# Fitting a minibinder to a PadR regulator

How does a small protein grip a surface that mixes arginines with exposed nonpolar side chains? Charges need partners, while greasy patches need cover from water. This is the problem posed by a PadR N-terminal domain-containing transcription regulator from an Acidobacteriota bacterium.

Target: MRLRIQKKFVDGSENQATLNAYGAQAMPKTEIAKPDTLGQFEQLVLTAVMTLRDGAYGVPIHSKVSEMAERPINVGSLYVTLDRLQKKGLLSSRLSDAKGEPRGRPRRFYRLETSGLRALQESVATSKRISKIFDSSRKLAKRKPRRAK

Starting binder, 74 residues: EEEEDDDDEDYDEDDRTMVKAYKKFEKLLKERYADEGISLEDLLDFTDRFREIMSKKYEPKDYYDYVEDVYNKL

The two are predicted to dock like this:
Amino acid sequence: MRLRIQKKFVDGSENQATLNAYGAQAMPKTEIAKPDTLGQFEQLVLTAVMTLRDGAYGVPIHSKVSEMAERPINVGSLYVTLDRLQKKGLLSSRLSDAKGEPRGRPRRFYRLETSGLRALQESVATSKRISKIFDSSRKLAKRKPRRAK
Amino acid sequence: EEEEDDDDEDYDEDDRTMVKAYKKFEKLLKERYADEGISLEDLLDFTDRFREIMSKKYEPKDYYDYVEDVYNKL
Repeated sequence: MRLRIQKKFVDGSENQATLNAYGAQAMPKTEIAKPDTLGQFEQLVLTAVMTLRDGAYGVPIHSKVSEMAERPINVGSLYVTLDRLQKKGLLSSRLSDAKGEPRGRPRRFYRLETSGLRALQESVATSKRISKIFDSSRKLAKRKPRRAK
Repeated sequence: EEEEDDDDEDYDEDDRTMVKAYKKFEKLLKERYADEGISLEDLLDFTDRFREIMSKKYEPKDYYDYVEDVYNKL
């Protein structure tokens, strides 16, 4: 009984003092596990999986990530990152049927989850803002060379 | 040197140990096939087999210590 007091209508301390005293109760929406911030490599991997749709397994994922990064990608780093993204709930995976596979064994296919798409969209939105500012600054410098005088 | 440029900052020690284990495995495999070479598709296939065995038998913190044992079974 004394736990649920009671504070509702009376506590008078509608300020943040209640937050500090109760701490945890004033920030209920922050107990969510991870922020949606993606590392650069995670962004590349999620983008590759999204682009490949139903064909997202190790080989084409590695190729797509390597193309986007324009550098060699360590195979181990790719697999660790795929596992981490799945643990975060941003990807899911399934094993294929071995009968249809050219090597006679199952391959692990990845799929972008709704949370993964949302996280990627936030990262893309930030990149778009940076690109617009960058492009505008370059165009202004090119259009108005004050050197005429 | 391990600059970790292609990683993000939230990798933990287990993640780093697994990456090192994968790198050791890849090196052994490439050395074995140095004369004939190894295609990317074959490299990824061997690495996926390696991952399946490691995940069934070992914890991430132990991956590096058992790379050669699993490699010799492939």

Every structure and verdict here is a computed view of the interface, with no laboratory measurement behind it. Each mutant is built from the running best and compared with it. Edited positions belong to the binder, and the partners they touch belong to the target.

## L to I at position 44, S to L at 55

In helix 2, L44 rests against target G58, V59, H62, V75 and Y79, while S55 has no lasting partner. Are these edits tolerated without losing predicted affinity?

Prediction: Yes, and affinity even improves, making this the running best.

I44 keeps all but Y79, which now hydrogen-bonds to binder D48, and L55 grazes R108. The branched isoleucine may fit this patch better, though either edit could be responsible.

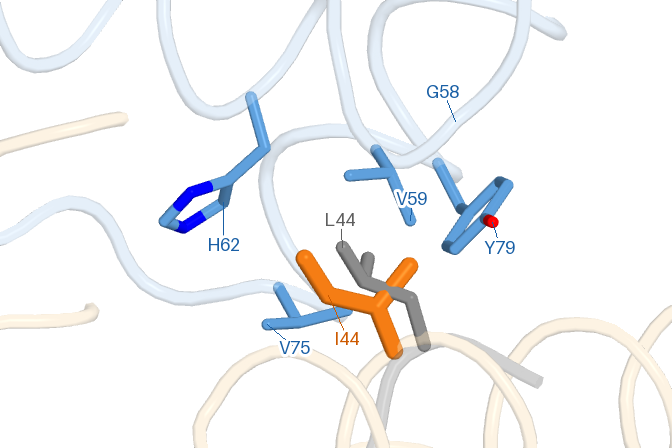
L to I at position 44 beside target G58, V59, H62, V75 and Y79, with the old side chain gray, the new orange and the target blue. The close-ups each come from a single predicted structure, whose polar contacts are dashed; the discussion ignores those that don't recur across predictions.

## D to P at position 6, D to W at 45

Loop residue D6 touches target F41 and S77 and pairs with R71. In helix 2, D45 pairs with R103 and R105. Do these edits weaken or strengthen modelled binding?

Prediction: They strengthen it, and both carry forward.

The binder repositions, leaving P6 without a steady partner and W45 against R105 and P106. A broad ring lying on arginine and proline may compensate for the lost salt bridges.

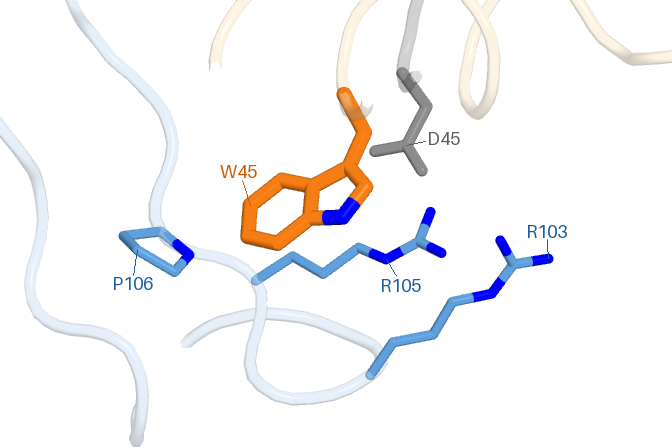
D to W at position 45, with target R103, R105 and P106.

## D to L at position 10, D to W at 15, R to H at 51

The loop's D10 backbone hydrogen-bonds to target R84, and helix 1's D15 pairs with it. Helix 2's R51 touches Y79 and R108 and pairs with D83. Is predicted binding preserved?

Prediction: No, it is greatly reduced.

The binder shifts and all three polar links go, although W15 lies against V80 and R84. Ring contact probably cannot replace so much charge pairing.

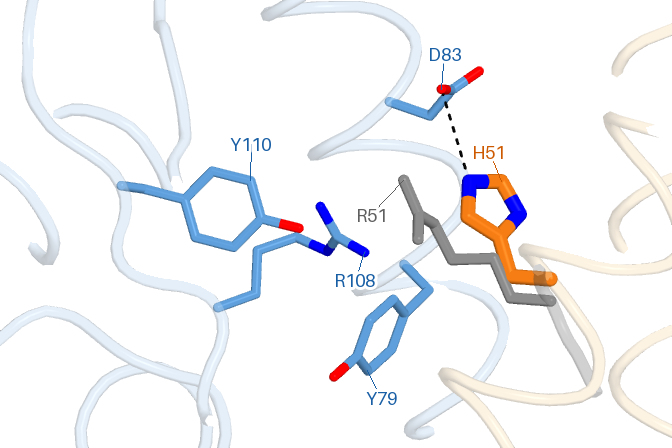
R to H at position 51, with target Y79, D83, R108 and Y110.

## D to H at position 10, L to G at 55

D10 holds target R84 through its backbone, and L55 brushes D83. Would you call this mutant a predicted gain or loss?

Prediction: Seemingly a loss.

In a shifted arrangement, H10 only skims T37, G39 and R84, and G55 touches nothing steadily. The loop may be unsettled, or glycine may loosen helix 2.

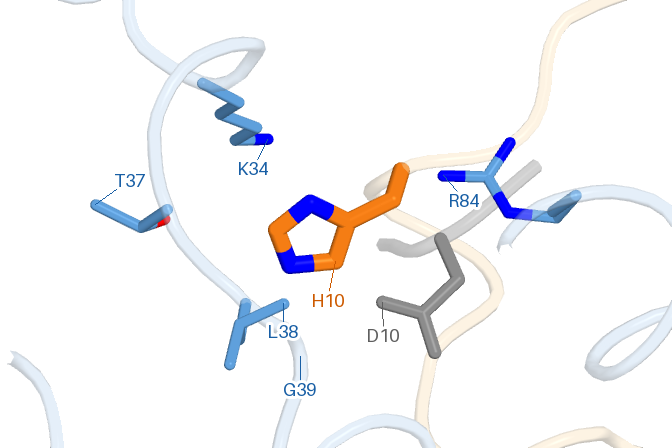
D to H at position 10 near target T37, G39 and R84, with the old binder overlaid on the new pose.

## D to L at position 42, T to A at 47

On helix 2, D42 pairs with target R103 and R105, and T47 touches V75 and Y79. Should these edits be avoided?

Prediction: Together, yes, as expected binding drops sharply.

L42 merely grazes R105, and A47 no longer reaches V75. Lost charge and lost bulk are both plausible causes.

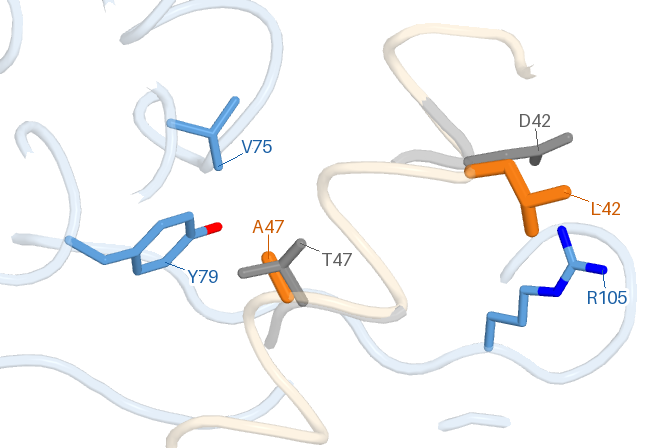
T to A at position 47 and D to L at 42, with target V75, Y79 and R105 and the old binder overlaid on the new pose.

## Y to L at position 11, D to E at 15, W to D at 45

Loop residue Y11 covers target V80 and hydrogen-bonds to S77 and T81. D15 pairs with R84, and W45 lies on R105 and P106. Does predicted affinity tolerate these edits?

Prediction: Yes, it is about unchanged, and the running best stands.

L11 still covers V80, E15 keeps R84, and D45 recovers R103 and R105. Restored salt bridges may offset the missing rings.

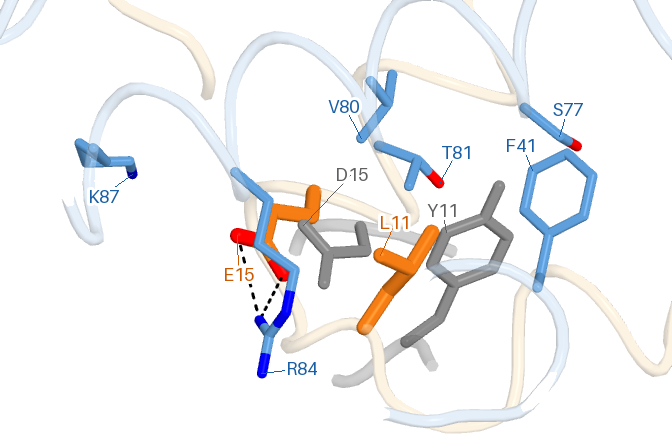
Y to L at position 11 and D to E at 15, with target S77, V80, T81 and R84.

## D to I at position 15, E to Y at 41

D15 pairs with target R84, while helix 2's E41 brushes V59. Does modelled binding weaken or strengthen?

Prediction: It weakens greatly.

Y41 settles against V59 and R105, but the binder moves and both I15 and D10 lack links to R84. That loss probably outweighs the added packing.

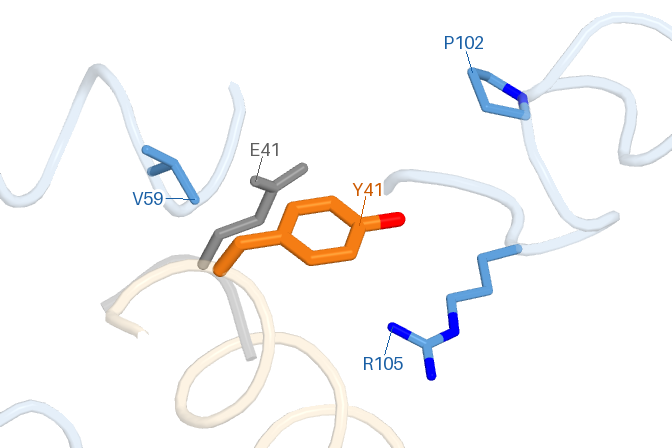
E to Y at position 41 near target V59, P102 and R105, with the old binder overlaid on the new pose.

## D to E at position 15, Y to F at 22, L to E at 40

D15 pairs with target R84. Helix 1's Y22 covers G76, Y79 and V80, and helix 2's L40 touches H62. Does this mutant preserve predicted binding?

Prediction: No, it falls steeply.

All three keep their partners, so their contacts explain little. Elsewhere, binder D10 and Y11 each lose a hydrogen bond.

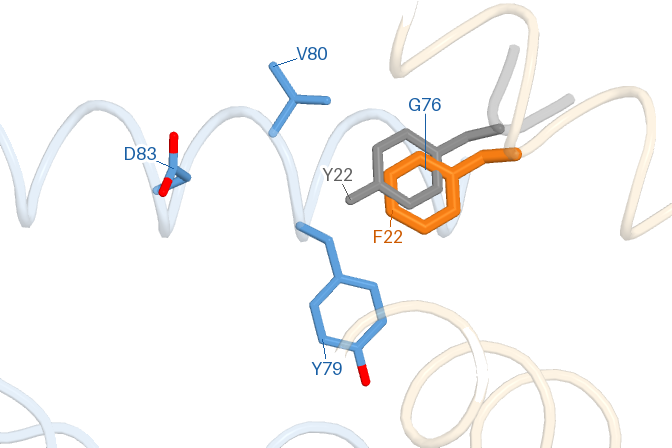
Y to F at position 22, with target G76, Y79, V80 and D83.

## D to P at position 10, L to Q at 40

D10's backbone binds target R84, and L40 leans on H62. Is this a gain or a loss for expected binding?

Prediction: Seemingly a large loss.

Q40 retains H62, but P10 hardly reaches R84, and binder Y11 leaves V80 as the complex rearranges. Proline's rigid backbone may distort the loop.

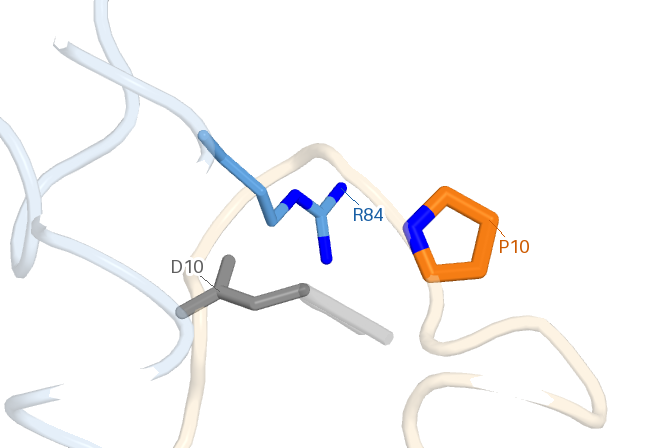
D to P at position 10 near target R84, with the old binder overlaid on the new pose.

## I to F at position 44, T to P at 47

I44 touches target G58, V59, H62 and V75, and T47 touches V75 and Y79. Should this pair be avoided?

Prediction: Yes, computed binding drops heavily.

F44 adds L78 and Y79, yet P47 loses V75, and binder L40 and L43 lose their packing. Proline probably disrupts helix 2, and the larger ring may crowd it.

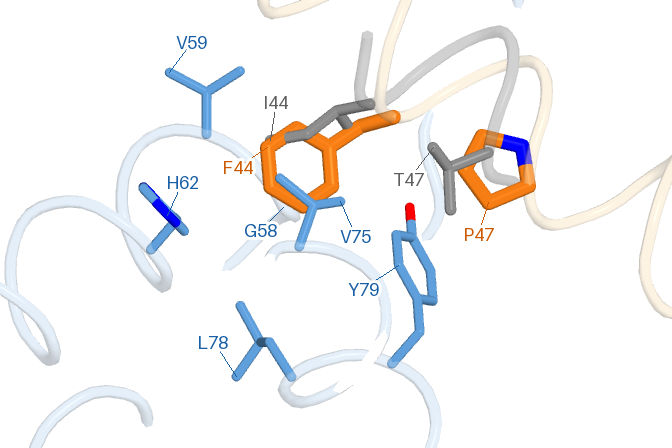
I to F at position 44 and T to P at 47, with target G58, V59, H62, V75, L78 and Y79.

## L to N at position 40, D to H at 42, D to N at 48

Along helix 2, L40 touches target H62, D42 pairs with R103 and R105, and D48 touches Y79 and pairs with R108. Are these edits tolerated without losing modelled affinity?

Prediction: No, affinity is lost.

N40 only brushes H62, H42 has no partner, and N48 keeps just Y79. Removing two acids beside three arginines is the likely cost.

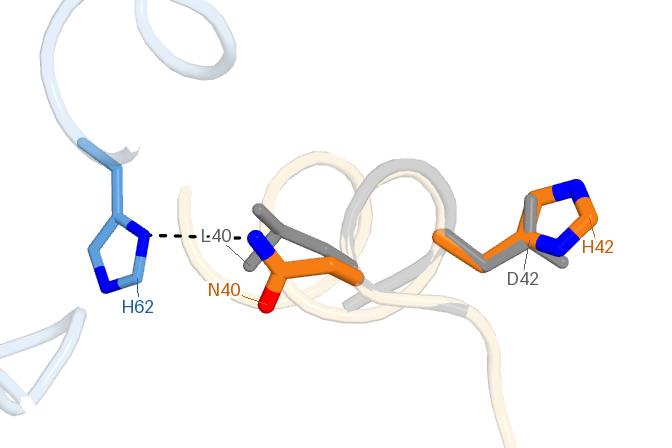
L to N at position 40 and D to H at 42, with target H62 and the old binder overlaid on the new pose.

## D to E at position 15, L to K at 43, D to E at 48

D15 pairs with target R84, helix 2's L43 touches V75, and D48 meets Y79 and R108. Do these edits weaken or strengthen predicted binding?

Prediction: They strengthen it, giving a new running best.

E15 and K43 keep their partners, while E48 trades R108 for a hydrogen bond to Y79. Binder E3 also engages I73 and N74. Glutamate's longer reach may help, but no edit is tested alone.

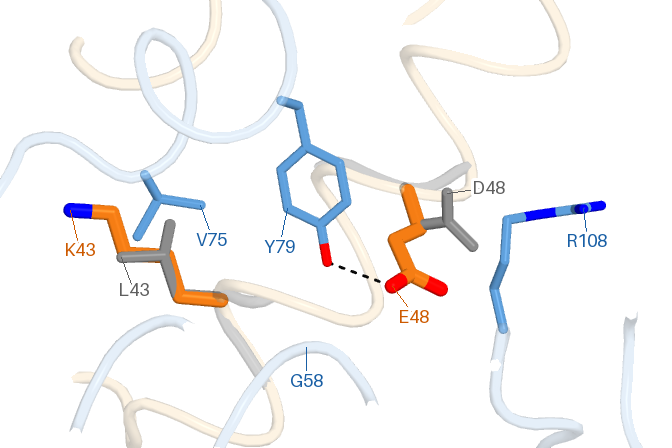
D to E at position 48 and L to K at 43, with target G58, V75, Y79 and R108.

## K to R at position 43, E to L at 52

K43 touches target V75, and helix 2's E52 pairs with R108. Is expected binding preserved?

Prediction: Yes, essentially, though the edits are not kept.

R43 and L52 only graze those partners. The salt bridge seems dispensable, perhaps because water competes for it.

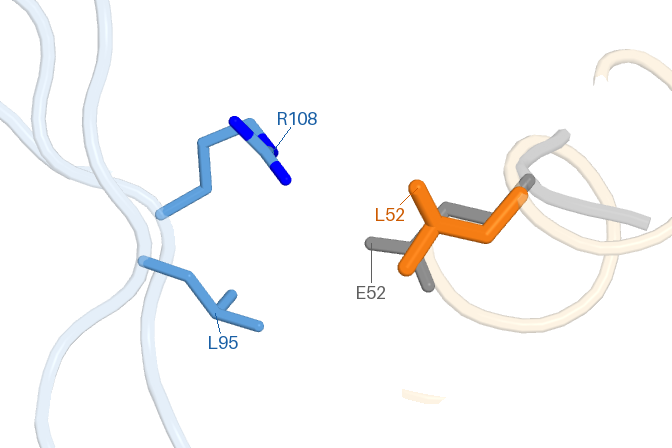
E to L at position 52, with target L95 and R108.

## E to S at position 15, E to M at 48

E15 pairs with target R84 and touches V80, and E48 hydrogen-bonds to Y79. What is your guess, a predicted gain or loss?

Prediction: Seemingly a loss.

S15 offers R84 only a hydrogen bond, and M48 touches Y79 without one. Both sites may prefer a carboxylate.

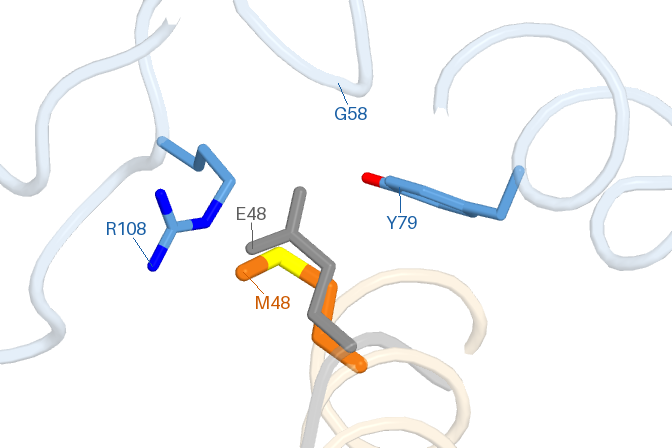
E to M at position 48, with target G58, Y79 and R108.

## Y to F at position 11, E to Q at 48

Y11 now only packs against target V80, while E48 hydrogen-bonds to Y79. Should these edits be avoided?

Prediction: As a pair, yes, since modelled binding drops.

F11 keeps V80 and adds S77, but Q48 barely reaches Y79. A neutral amide is probably a poorer acceptor for that hydroxyl.

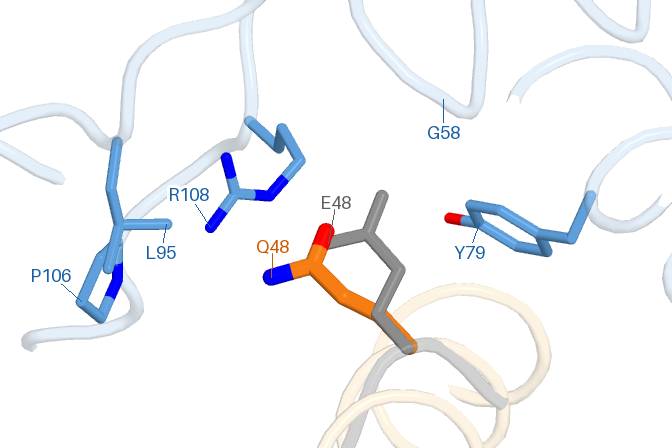
E to Q at position 48, with target Y79, L95, P106 and R108.

## E to F at position 15, W to F at 45, R to K at 51

E15 pairs with target R84, W45 covers R105 and P106, and R51 meets Y79 and D83. Can predicted affinity withstand these edits?

Prediction: No, much of it is lost.

The binder shifts. F15 cannot form a salt bridge, F45 loses P106, and K51 keeps D83 but swaps Y79 for Y110. Leaving R84 without this acid is again a suspect.

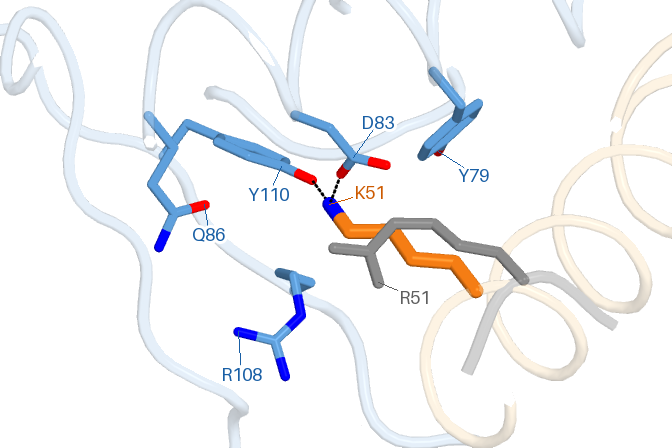
R to K at position 51, with target Y79, D83, R108 and Y110.

## E to S at position 1, P to S at 6, K to E at 23

In the loop, E1 is free and P6 now touches target F41 and S77. Helix 1's K23 brushes N74. Does computed binding weaken or strengthen?

Prediction: Neither; it holds steady, and the running best stays.

None of the new residues has a steady partner, suggesting these positions contribute little.

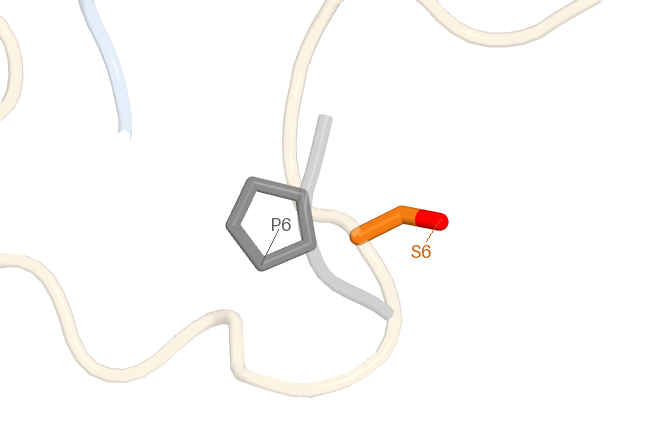
P to S at position 6, with the old binder overlaid on the new pose and no target residue close enough to draw.

## D to N at position 10, Y to I at 22, E to Q at 52

D10's backbone binds target R84, Y22 covers G76, Y79 and V80, and E52 pairs with R108. Is predicted binding preserved here?

Prediction: No, it is sharply reduced.

The binder moves. N10 keeps its hydrogen bond, Q52 loses R108, and I22 reaches only G76. Uncovering Y79 and V80 probably hurts, as may the lost charge at position 10.

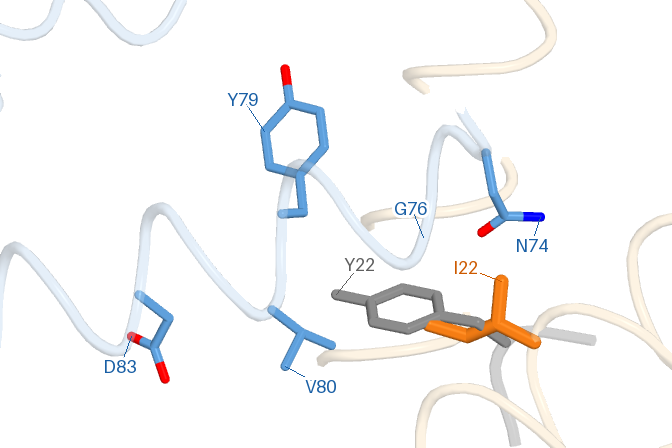
Y to I at position 22, with target G76, Y79 and V80.

## What this target wants

The overall best carries P6, E15, K43, I44, W45, E48 and L55. Its interface is confidently modelled, and its predicted binding is far better than the start's.

Final binder: EEEEDPDDEDYDEDERTMVKAYKKFEKLLKERYADEGISLEDKIWFTERFREIMLKKYEPKDYYDYVEDVYNKL

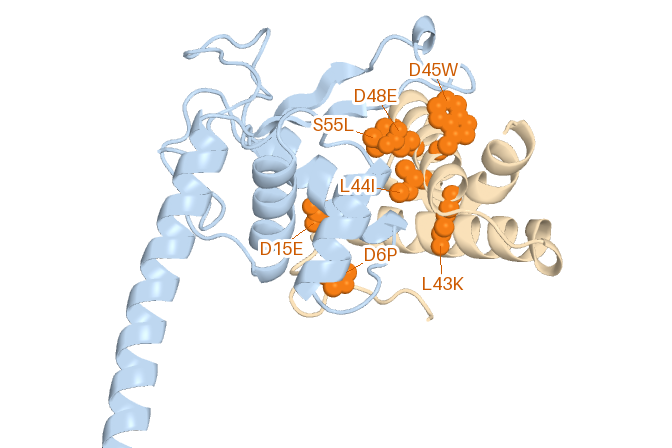
The final complex, with the target pale blue, the binder pale orange and the changed side chains as orange spheres.

The predictions favor a packed center ringed by acids. On the binder, I44 and T47 cover the target's V75 and Y79, while Y11, M18, V19 and Y22 gather on V80. Keep a branched nonpolar residue at position 44, threonine at 47, tyrosine at 22 and leucine at 40, against target H62.

Around that center, they favor acids at binder positions 10 and 15 near target R84, at 42 for R103 and R105, and glutamate at 48 for Y79. Binder R51 supplies the opposite charge for target D83. Positions 1, 6, 23, 43 and 52 look more forgiving, and 45 accepts tryptophan or aspartate.

Avoid neutralizing those key acids, shrinking the central side chains, or placing proline at position 10 or within helix 2. Since every mutant combines edits, each single-position preference remains an inference.